Scientist: This site on a Eubacterium phosphoesterase is mostly loops, mixing greasy side chains with charged and polar ones. How does a binder cover the first kind without stranding the second?

The target sequence is MKKVIIISDSHGNLDNVRKIVEKEKNYDMVIHLGDLIGQDDLLKEICKCEIKCVRGNCDLMSENPLFDVVEVEKNKIFITHGHCFGVNFGVEKLCYAAEEEGCKIAMYGHTHYPANSVYGGIIVVNPGSVSQPRQLNHKPTYGILTVDDSGKLDVRIQYV

The starting minibinder, 86 residues long, is SKRERFRKLILKMANADDDEQFENYLDDFIDEVAKINPKLGKAMKKQAEKNGKQLLRSNFKDNLRGINDDELDDQVDQLIEALESQ

Co-folded model of the target and the binder:
């Protein structure tokens, strides 16, 4: 079983990421979907695993890419912060980009609002903000992707 | 206002004529960040030194390509929120 923690929009505060890694204990990878604001080294120290990062709109100093394709047990995952795909106004451009890269899963951030849905056959996931949630209950969130030994995939949103 | 100052510096960096002009605006930008949040200002300075300023200029322009005024205002507001929440 492969387990991936998905976080976004930490905006200079990784305190909840420490809580997540203590809670989840066993994981193979962390994906950070942007607005990390220069805390790349600290994130690596906290997580102590393989990390994939994309740059968000606030990551002005970052060399991380605008989007990437991550492969987990032959599942191709399109990851981006989403600001360059207009995700505040819908996921259509995001899903076209994911489809062009051969991905059945697209992950984005930027909105600070968790989402887990399907658009045009693409699983579309936003883990929400780990530090600055904008949804009504204001509880910080993150995502978990698991792929079992049979290759069956599950994505869920968790409260910190 | 903080919003106007950050917005102006972001646009100056995006419209810089060369790497040296970009670097001057970037230094000003990091200084403004540090006035509000010294910890994040220090982190940004470290990242800028690590990553090379020619790459940063290219990535910065890519971040702003095709965004409108409302999207820019949203990005500036998010940045200020992050600086003040620490």
């Amino acid at each position: 079983m492969k387990k991936v923690i998905i976080i976004s929009d930490s905006h200079g505060n990784l305190d909840n990421v420490r809580k997540i890694v203590e809670k989840e204990k066993n994981y193979d990878m962390v994906i950070h979907l942007g607005d990390l604001i220069g805390q790349d080294d600290l994130l690596k120290e906290i997580c102590k695993c393989e990390i994939k990062c994309v740059r968000g709109n606030c990551d002005l100093m970052s060399e991380n890419p605008l989007f990437d394709v991550v492969e987990v047990e032959k599942n191709k995952i399109f990851i981006t912060h989403g600001h360059c795909f207009g995700v505040n106004f819908g996921v259509e451009k995001l899903c076209y980009a994911a489809e062009e890269e051969g991905c059945k899963i697209a992950m984005y951030g930027h909105t600070h609002y968790p989402a887990n849905s399907v658009y045009g056959g693409i699983i579309v996931v936003n883990p929400g903000s780990v530090s600055q949630p904008r949804q009504l209950n204001h509880k910080p969130t993150y995502g978990i992707l698991t792929v079992d030994d049979s290759g069956k995939l599950d994505v869920r949103i968790q409260y910190v | 206002s903080k919003r106007e100052r950050f917005r102006k510096l972001i646009l100056k960096m995006a419209n810089a004529d060369d790497d040296e002009q970009f670097e001057n605006y970037l230094d000003d930008f990091i200084d403004e960040v540090a006035k509000i949040n010294p910890k994040l200002g220090k982190a940004m300075k470290k990242q800028a030194e690590k990553n090379g300023k020619q790459l940063l200029r290219s990535n910065f322009k890519d971040n702003l390509r095709g965004i409108n005024d409302d999207e820019l205002d949203d990005q500036v507001d998010q940045l200020i929120e992050a600086l003040e929440s620490q």

Colleague: Every structure and outcome here is computed, so the verdicts reflect predicted interfaces, never measured affinities. We compare each design with the template, the best binder so far.

Scientist: If I introduce Gln86→Asn at the binder's tip, does predicted binding go down?

Colleague: No, it holds steady. The starting binder has no reliable pose. Asn86 hydrogen-bonds to the backbone of target His11, but that seems to add little, and the template stays.

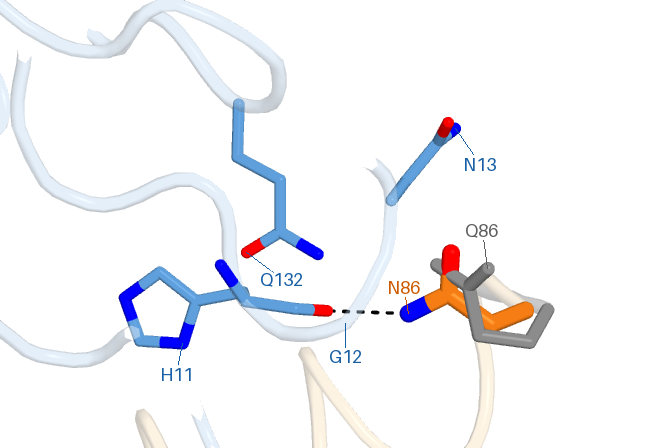
Gln86→Asn near target His11, Gly12, Asn13 and Gln132, with the old side chain gray, the new one orange and target residues blue. The close-ups each come from a single predicted structure, whose polar contacts are dashed; the discussion ignores those that don't recur across predictions.

Scientist: Is Phe29→Leu, in helix 2, predicted to be harmful or helpful?

Colleague: Neither, apparently. Neither version docks convincingly, so we learn little about the position and keep Phe29.

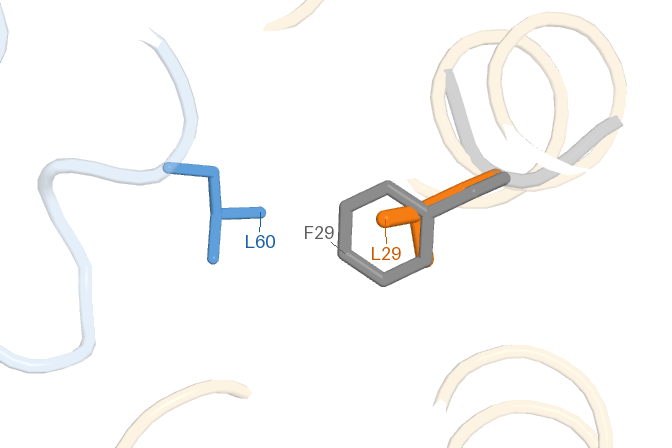
Phe29→Leu beside target Leu60, with the old binder overlaid on the new pose.

Scientist: Does the Gln47→Glu variant, in helix 3, retain less predicted affinity than the template?

Colleague: No, it holds far more and becomes the template. A credible pose emerges, with Glu47 resting against target Met61. That contact doesn't explain why a negative charge should help.

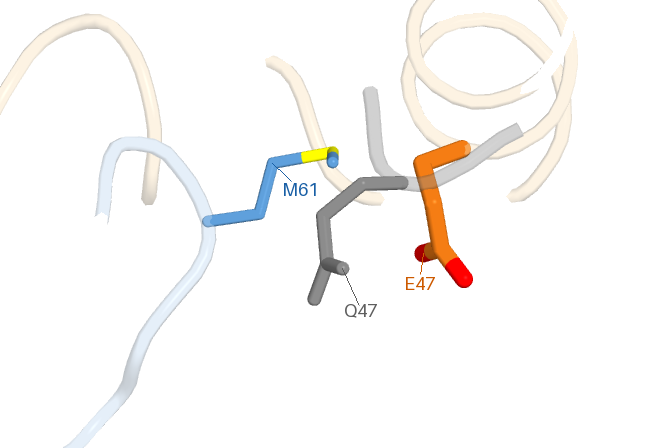
Gln47→Glu beside target Met61, with the old binder overlaid on the new pose.

Scientist: Before I put Gln78→Glu on the order sheet, does it hurt modelled binding?

Colleague: Yes, binding suffers, so Gln78 stays. From helix 5, it lies against target His110 and hydrogen-bonds to target Arg134. Glutamate turns that bond into a salt bridge, but also puts negative charge near target Asp35. The repulsion may outweigh the gain.

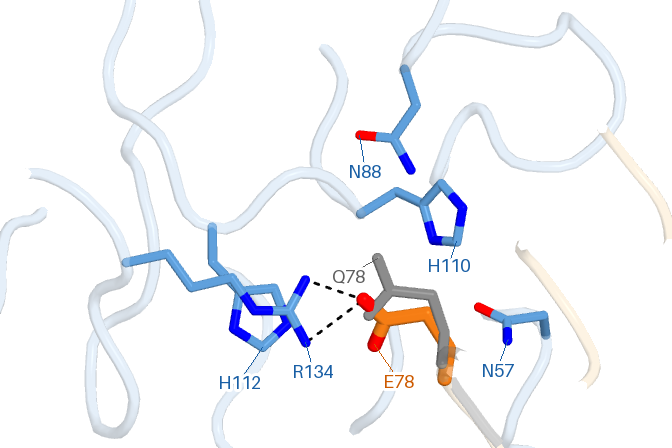
Gln78→Glu among target Asn57, Asn88, His110, His112 and Arg134.

Scientist: So if I introduce Leu26→Ala in helix 2, does computed binding go down?

Colleague: No, it goes up, giving a new template. Neither residue keeps contact with the target. Elsewhere, binder Leu79 gains target Leu60, while binder Leu55 leaves target Ser62. Perhaps the smaller side chain lets the helices settle differently.

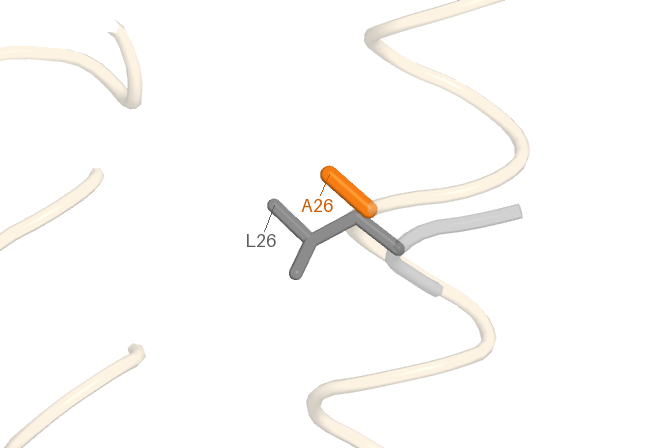
Leu26→Ala, with no target residue close enough to draw.

Scientist: Is Gly52→Ser, in the loop before helix 4, harmful or helpful?

Colleague: Very harmful, the predictions say, so glycine stays. It only grazes target Met61, and serine makes no lasting contact. Binder Met44 and Leu56 lose target Leu60, binder Leu55 loses target Met61, and binder Glu47 ends up near target Asp40, a like charge. New hydrophobic contacts from binder Ile30 and Leu40 apparently cannot compensate. Glycine may permit a turn that serine strains.

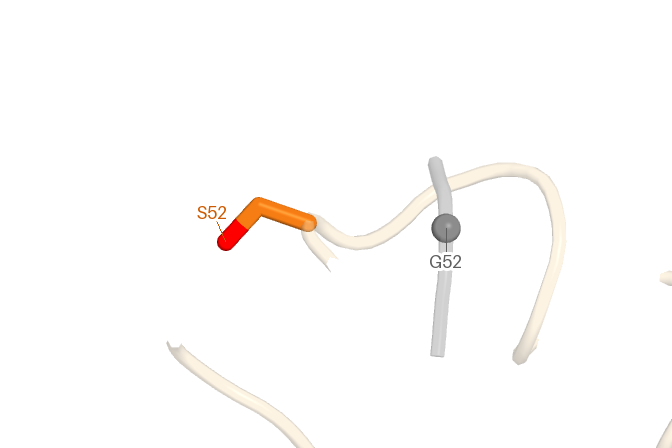
Gly52→Ser, with the old binder overlaid on the new pose and no target residue close enough to draw.

Scientist: Does Asp74→Arg/Leu79→Val, both in helix 5, retain less predicted affinity?

Colleague: Yes, less, and we carry neither forward. Asp74 hydrogen-bonds to target Asn88 and His110 and touches target Phe89, whereas arginine merely leans on Asn88. Binder Glu71 takes over those hydrogen bonds but gives up its salt bridge to target Lys93. Val79 keeps leucine's contacts with target Cys58 and Leu60. The disrupted polar network looks the likelier cause, though the mutations aren't separated.

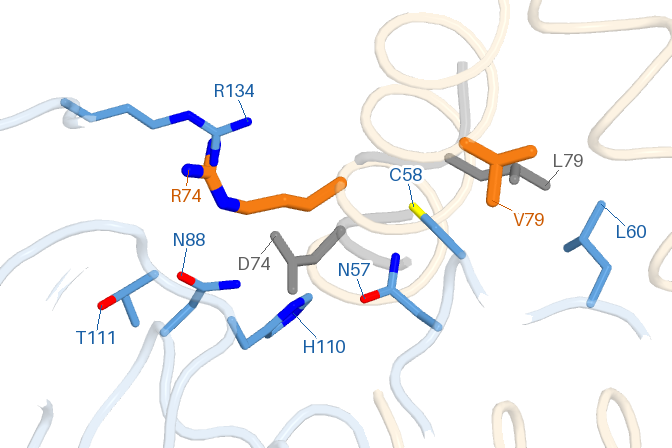
Asp74→Arg/Leu79→Val among target Asn57, Cys58, Leu60, Asn88, His110, Thr111 and Arg134.

Scientist: Before I order Glu71→Ala, also in helix 5, does it hurt?

Colleague: Yes, predicted binding suffers, so we keep Glu71. It lies across target Gly86 and Phe89 and pairs its charge with target Lys93. Alanine just brushes Phe89. Losing both reach and charge probably costs more than binder Gln78 recovers through a new hydrogen bond to target His110's backbone.

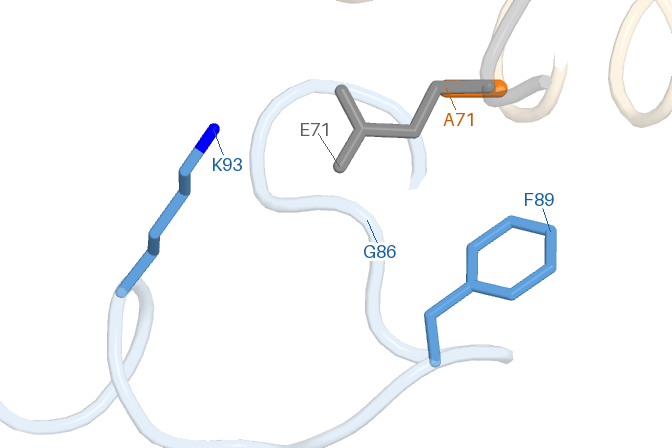
Glu71→Ala beside target Gly86, Phe89 and Lys93.

Scientist: If I introduce Asn63→Thr in helix 4, does modelled binding go down?

Colleague: Yes, it drops sharply, and the template stands. Asn63 hydrogen-bonds to target Arg55 and His83. Threonine still touches His83 but makes neither bond, presumably because its hydroxyl sits too near its own backbone. Binder Gly66 gains a backbone hydrogen bond to target Lys93, without rescuing the design.

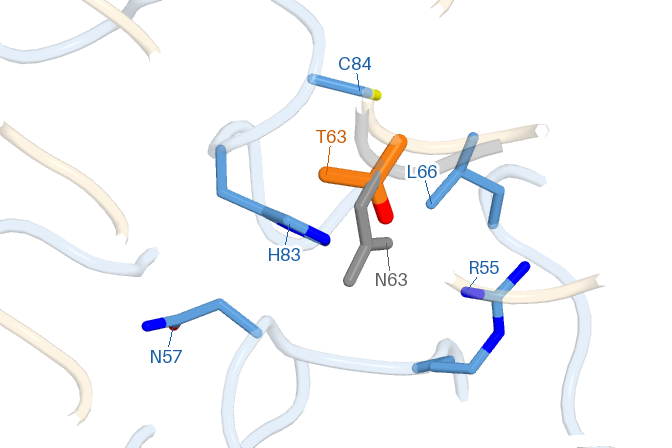
Asn63→Thr among target Arg55, Asn57, Leu66, His83 and Cys84.

Scientist: On the present template, is Gln86→Asn harmful or helpful?

Colleague: Neither, by prediction, so Gln86 remains. It skims target His11 and Ile37, while asparagine again bonds to the His11 backbone. An exposed hydrogen bond at a chain end may do little more than replace one to water.

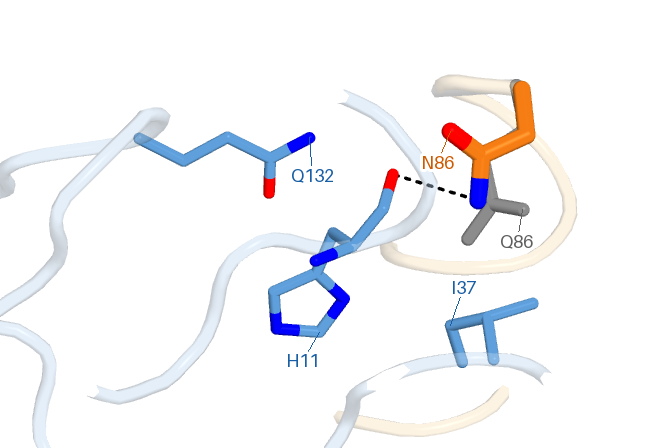
Gln86→Asn near target His11, Ile37 and Gln132.

Scientist: Does the Phe29→Tyr variant retain less computed affinity?

Colleague: Yes, far less, so Phe29 stays. Both rings meet target Leu60, but with tyrosine, binder Met44 loses target Leu60 and Met61, even as binder Asn59 picks up Leu60. The added hydroxyl may crowd this hydrophobic cluster or be buried without a partner.

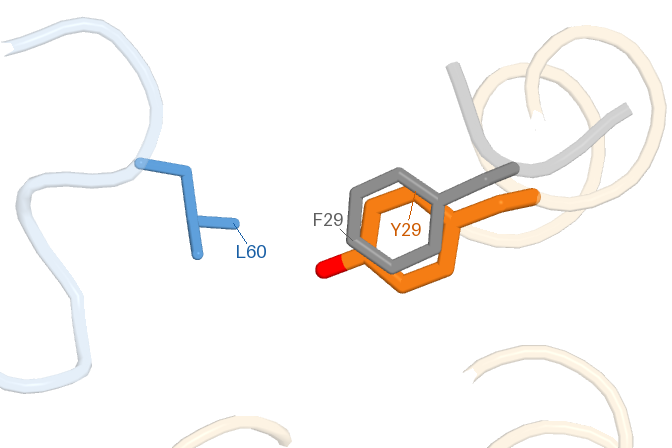
Phe29→Tyr beside target Leu60.

Scientist: Before Asn63→Asp goes on the order sheet, is it expected to hurt?

Colleague: No, it actually helps in the model, and joins the template. Aspartate preserves asparagine's shape and its hydrogen bond to target His83, and forms a salt bridge with target Arg55, which binder Asp62 relinquishes. The bond from binder Gly66 to target Lys93 appears too, but it also did with threonine. Engaging both Arg55 and His83, now with a matching charge, better explains the three variants.

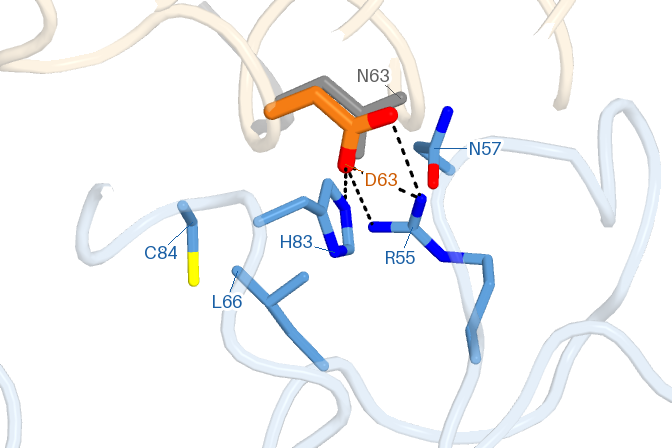
Asn63→Asp among target Arg55, Asn57, Leu66, His83 and Cys84.

Scientist: If I introduce Leu55→Ser/Leu79→Ile, in helices 4 and 5, does predicted binding go down?

Colleague: No, it goes up, and both enter the template. Leu55 touches target Met61 and Glu63. Serine lets go of Glu63 and adds a hydrogen bond to the Met61 backbone, which may suit this polar edge. Ile79 keeps target Leu60 but loses target Cys58. Since they arrive together, neither mutation can claim the gain.

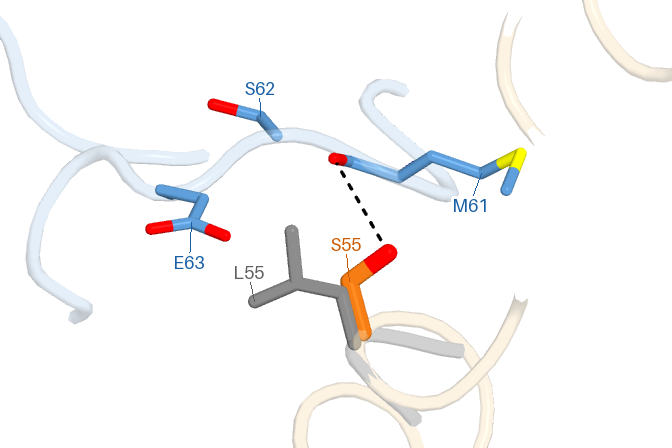
Leu55→Ser, from the Leu55→Ser/Leu79→Ile design, beside target Met61, Ser62 and Glu63.

Scientist: Is Leu64→His, in helix 4, harmful or helpful for modelled binding?

Colleague: Harmful, apparently, so leucine stays. Neither residue holds a contact with the target, leaving the loss unexplained at the interface. A polar ring might disturb the binder's own packing.

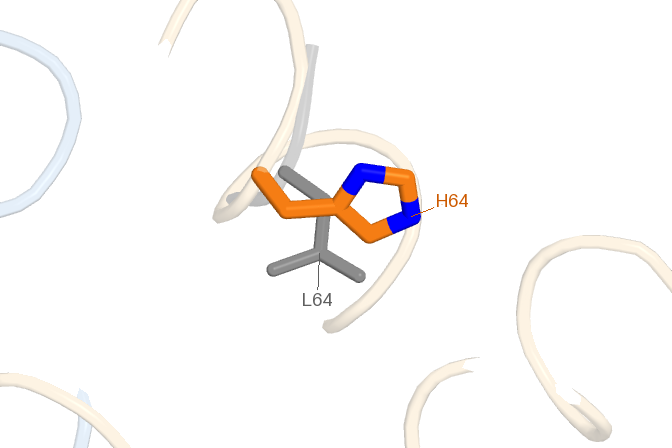
Leu64→His, with no target residue close enough to draw.

Scientist: Does Lys50→Arg, in helix 3, retain less predicted affinity than the template?

Colleague: No, about the same, and we keep Lys50. Both are positively charged, and neither steadily touches the target.

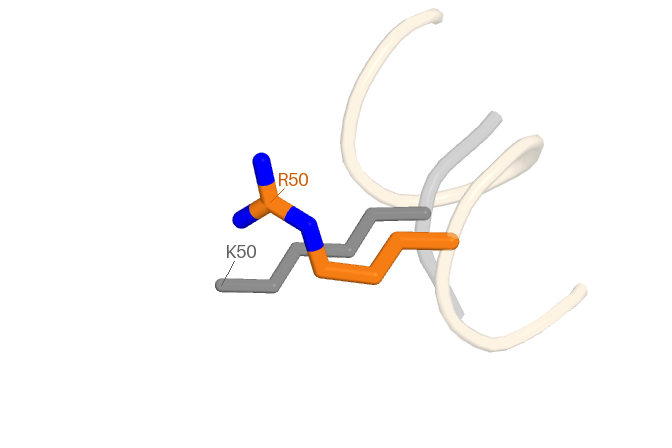
Lys50→Arg, with no target residue close enough to draw.

Scientist: Before I order Gln75→Leu, in helix 5, does it hurt predicted binding?

Colleague: Yes, badly, so Gln75 stays. It rests on target His83 and hydrogen-bonds to its backbone. Leucine instead touches target Asn57, bonding to it through its own main chain. Lacking a side-chain amide, it probably leaves the His83 backbone short of a partner.

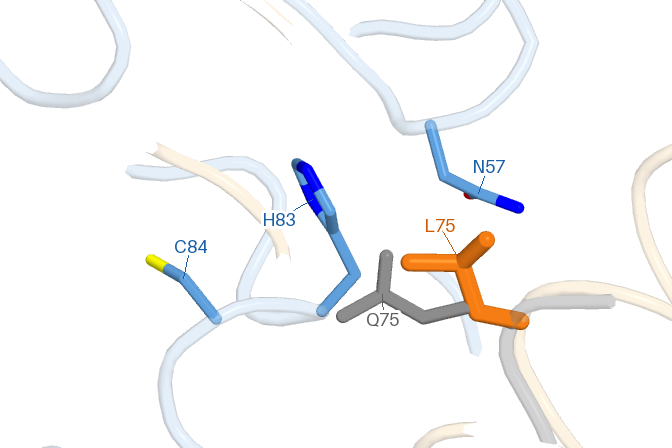
Gln75→Leu beside target Asn57, His83 and Cys84.

Scientist: Which design comes out best overall?

Colleague: The one carrying Leu26→Ala/Gln47→Glu/Leu55→Ser/Asn63→Asp/Leu79→Ile. It is predicted to bind far better than the start, with a confidently modelled interface.

Its sequence is SKRERFRKLILKMANADDDEQFENYADDFIDEVAKINPKLGKAMKKEAEKNGKQSLRSNFKDDLRGINDDELDDQVDQIIEALESQ

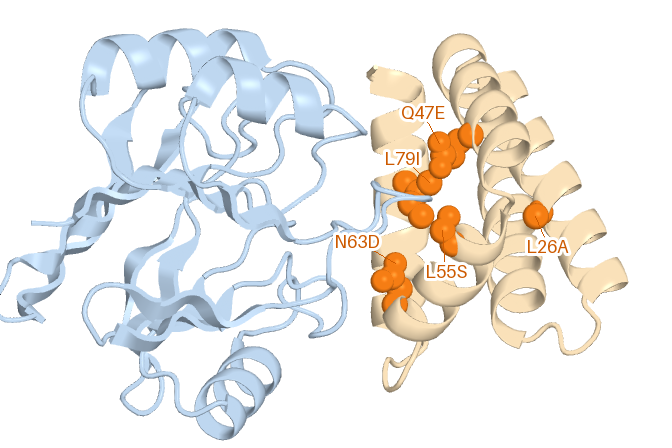
The whole final complex, with the target pale blue, the binder pale orange and side chains that differ from the start as orange spheres.

Scientist: So what does this target want from a binder?

Colleague: The predictions favor a hydrophobic cluster next to a precise polar network. Binder Phe29, Met44, Leu56, Phe60 and Ile79 surround target Leu60. Target Met61 is covered by binder Met44, Glu47, Ser55 and Leu56, with Glu47 marking the step to a credible pose.

On the polar side, they favor binder carboxylates with specific partners: Asp63 for target Arg55 and His83, Glu71 for target Lys93, and Asp74 for target Asn88 and His110. Binder Glu81 also pairs with target Arg134, though no mutation probes it. Neutral amides suit binder Gln75, at the target's His83 backbone, and Gln78, where an acid would approach target Asp35.

Within the binder, they favor a small residue at 26, glycine at 52 and leucine at 64. They argue against adding a hydroxyl to the ring at 29, or replacing the polar anchors at 63, 71 and 75 with side chains that cannot make the same bonds.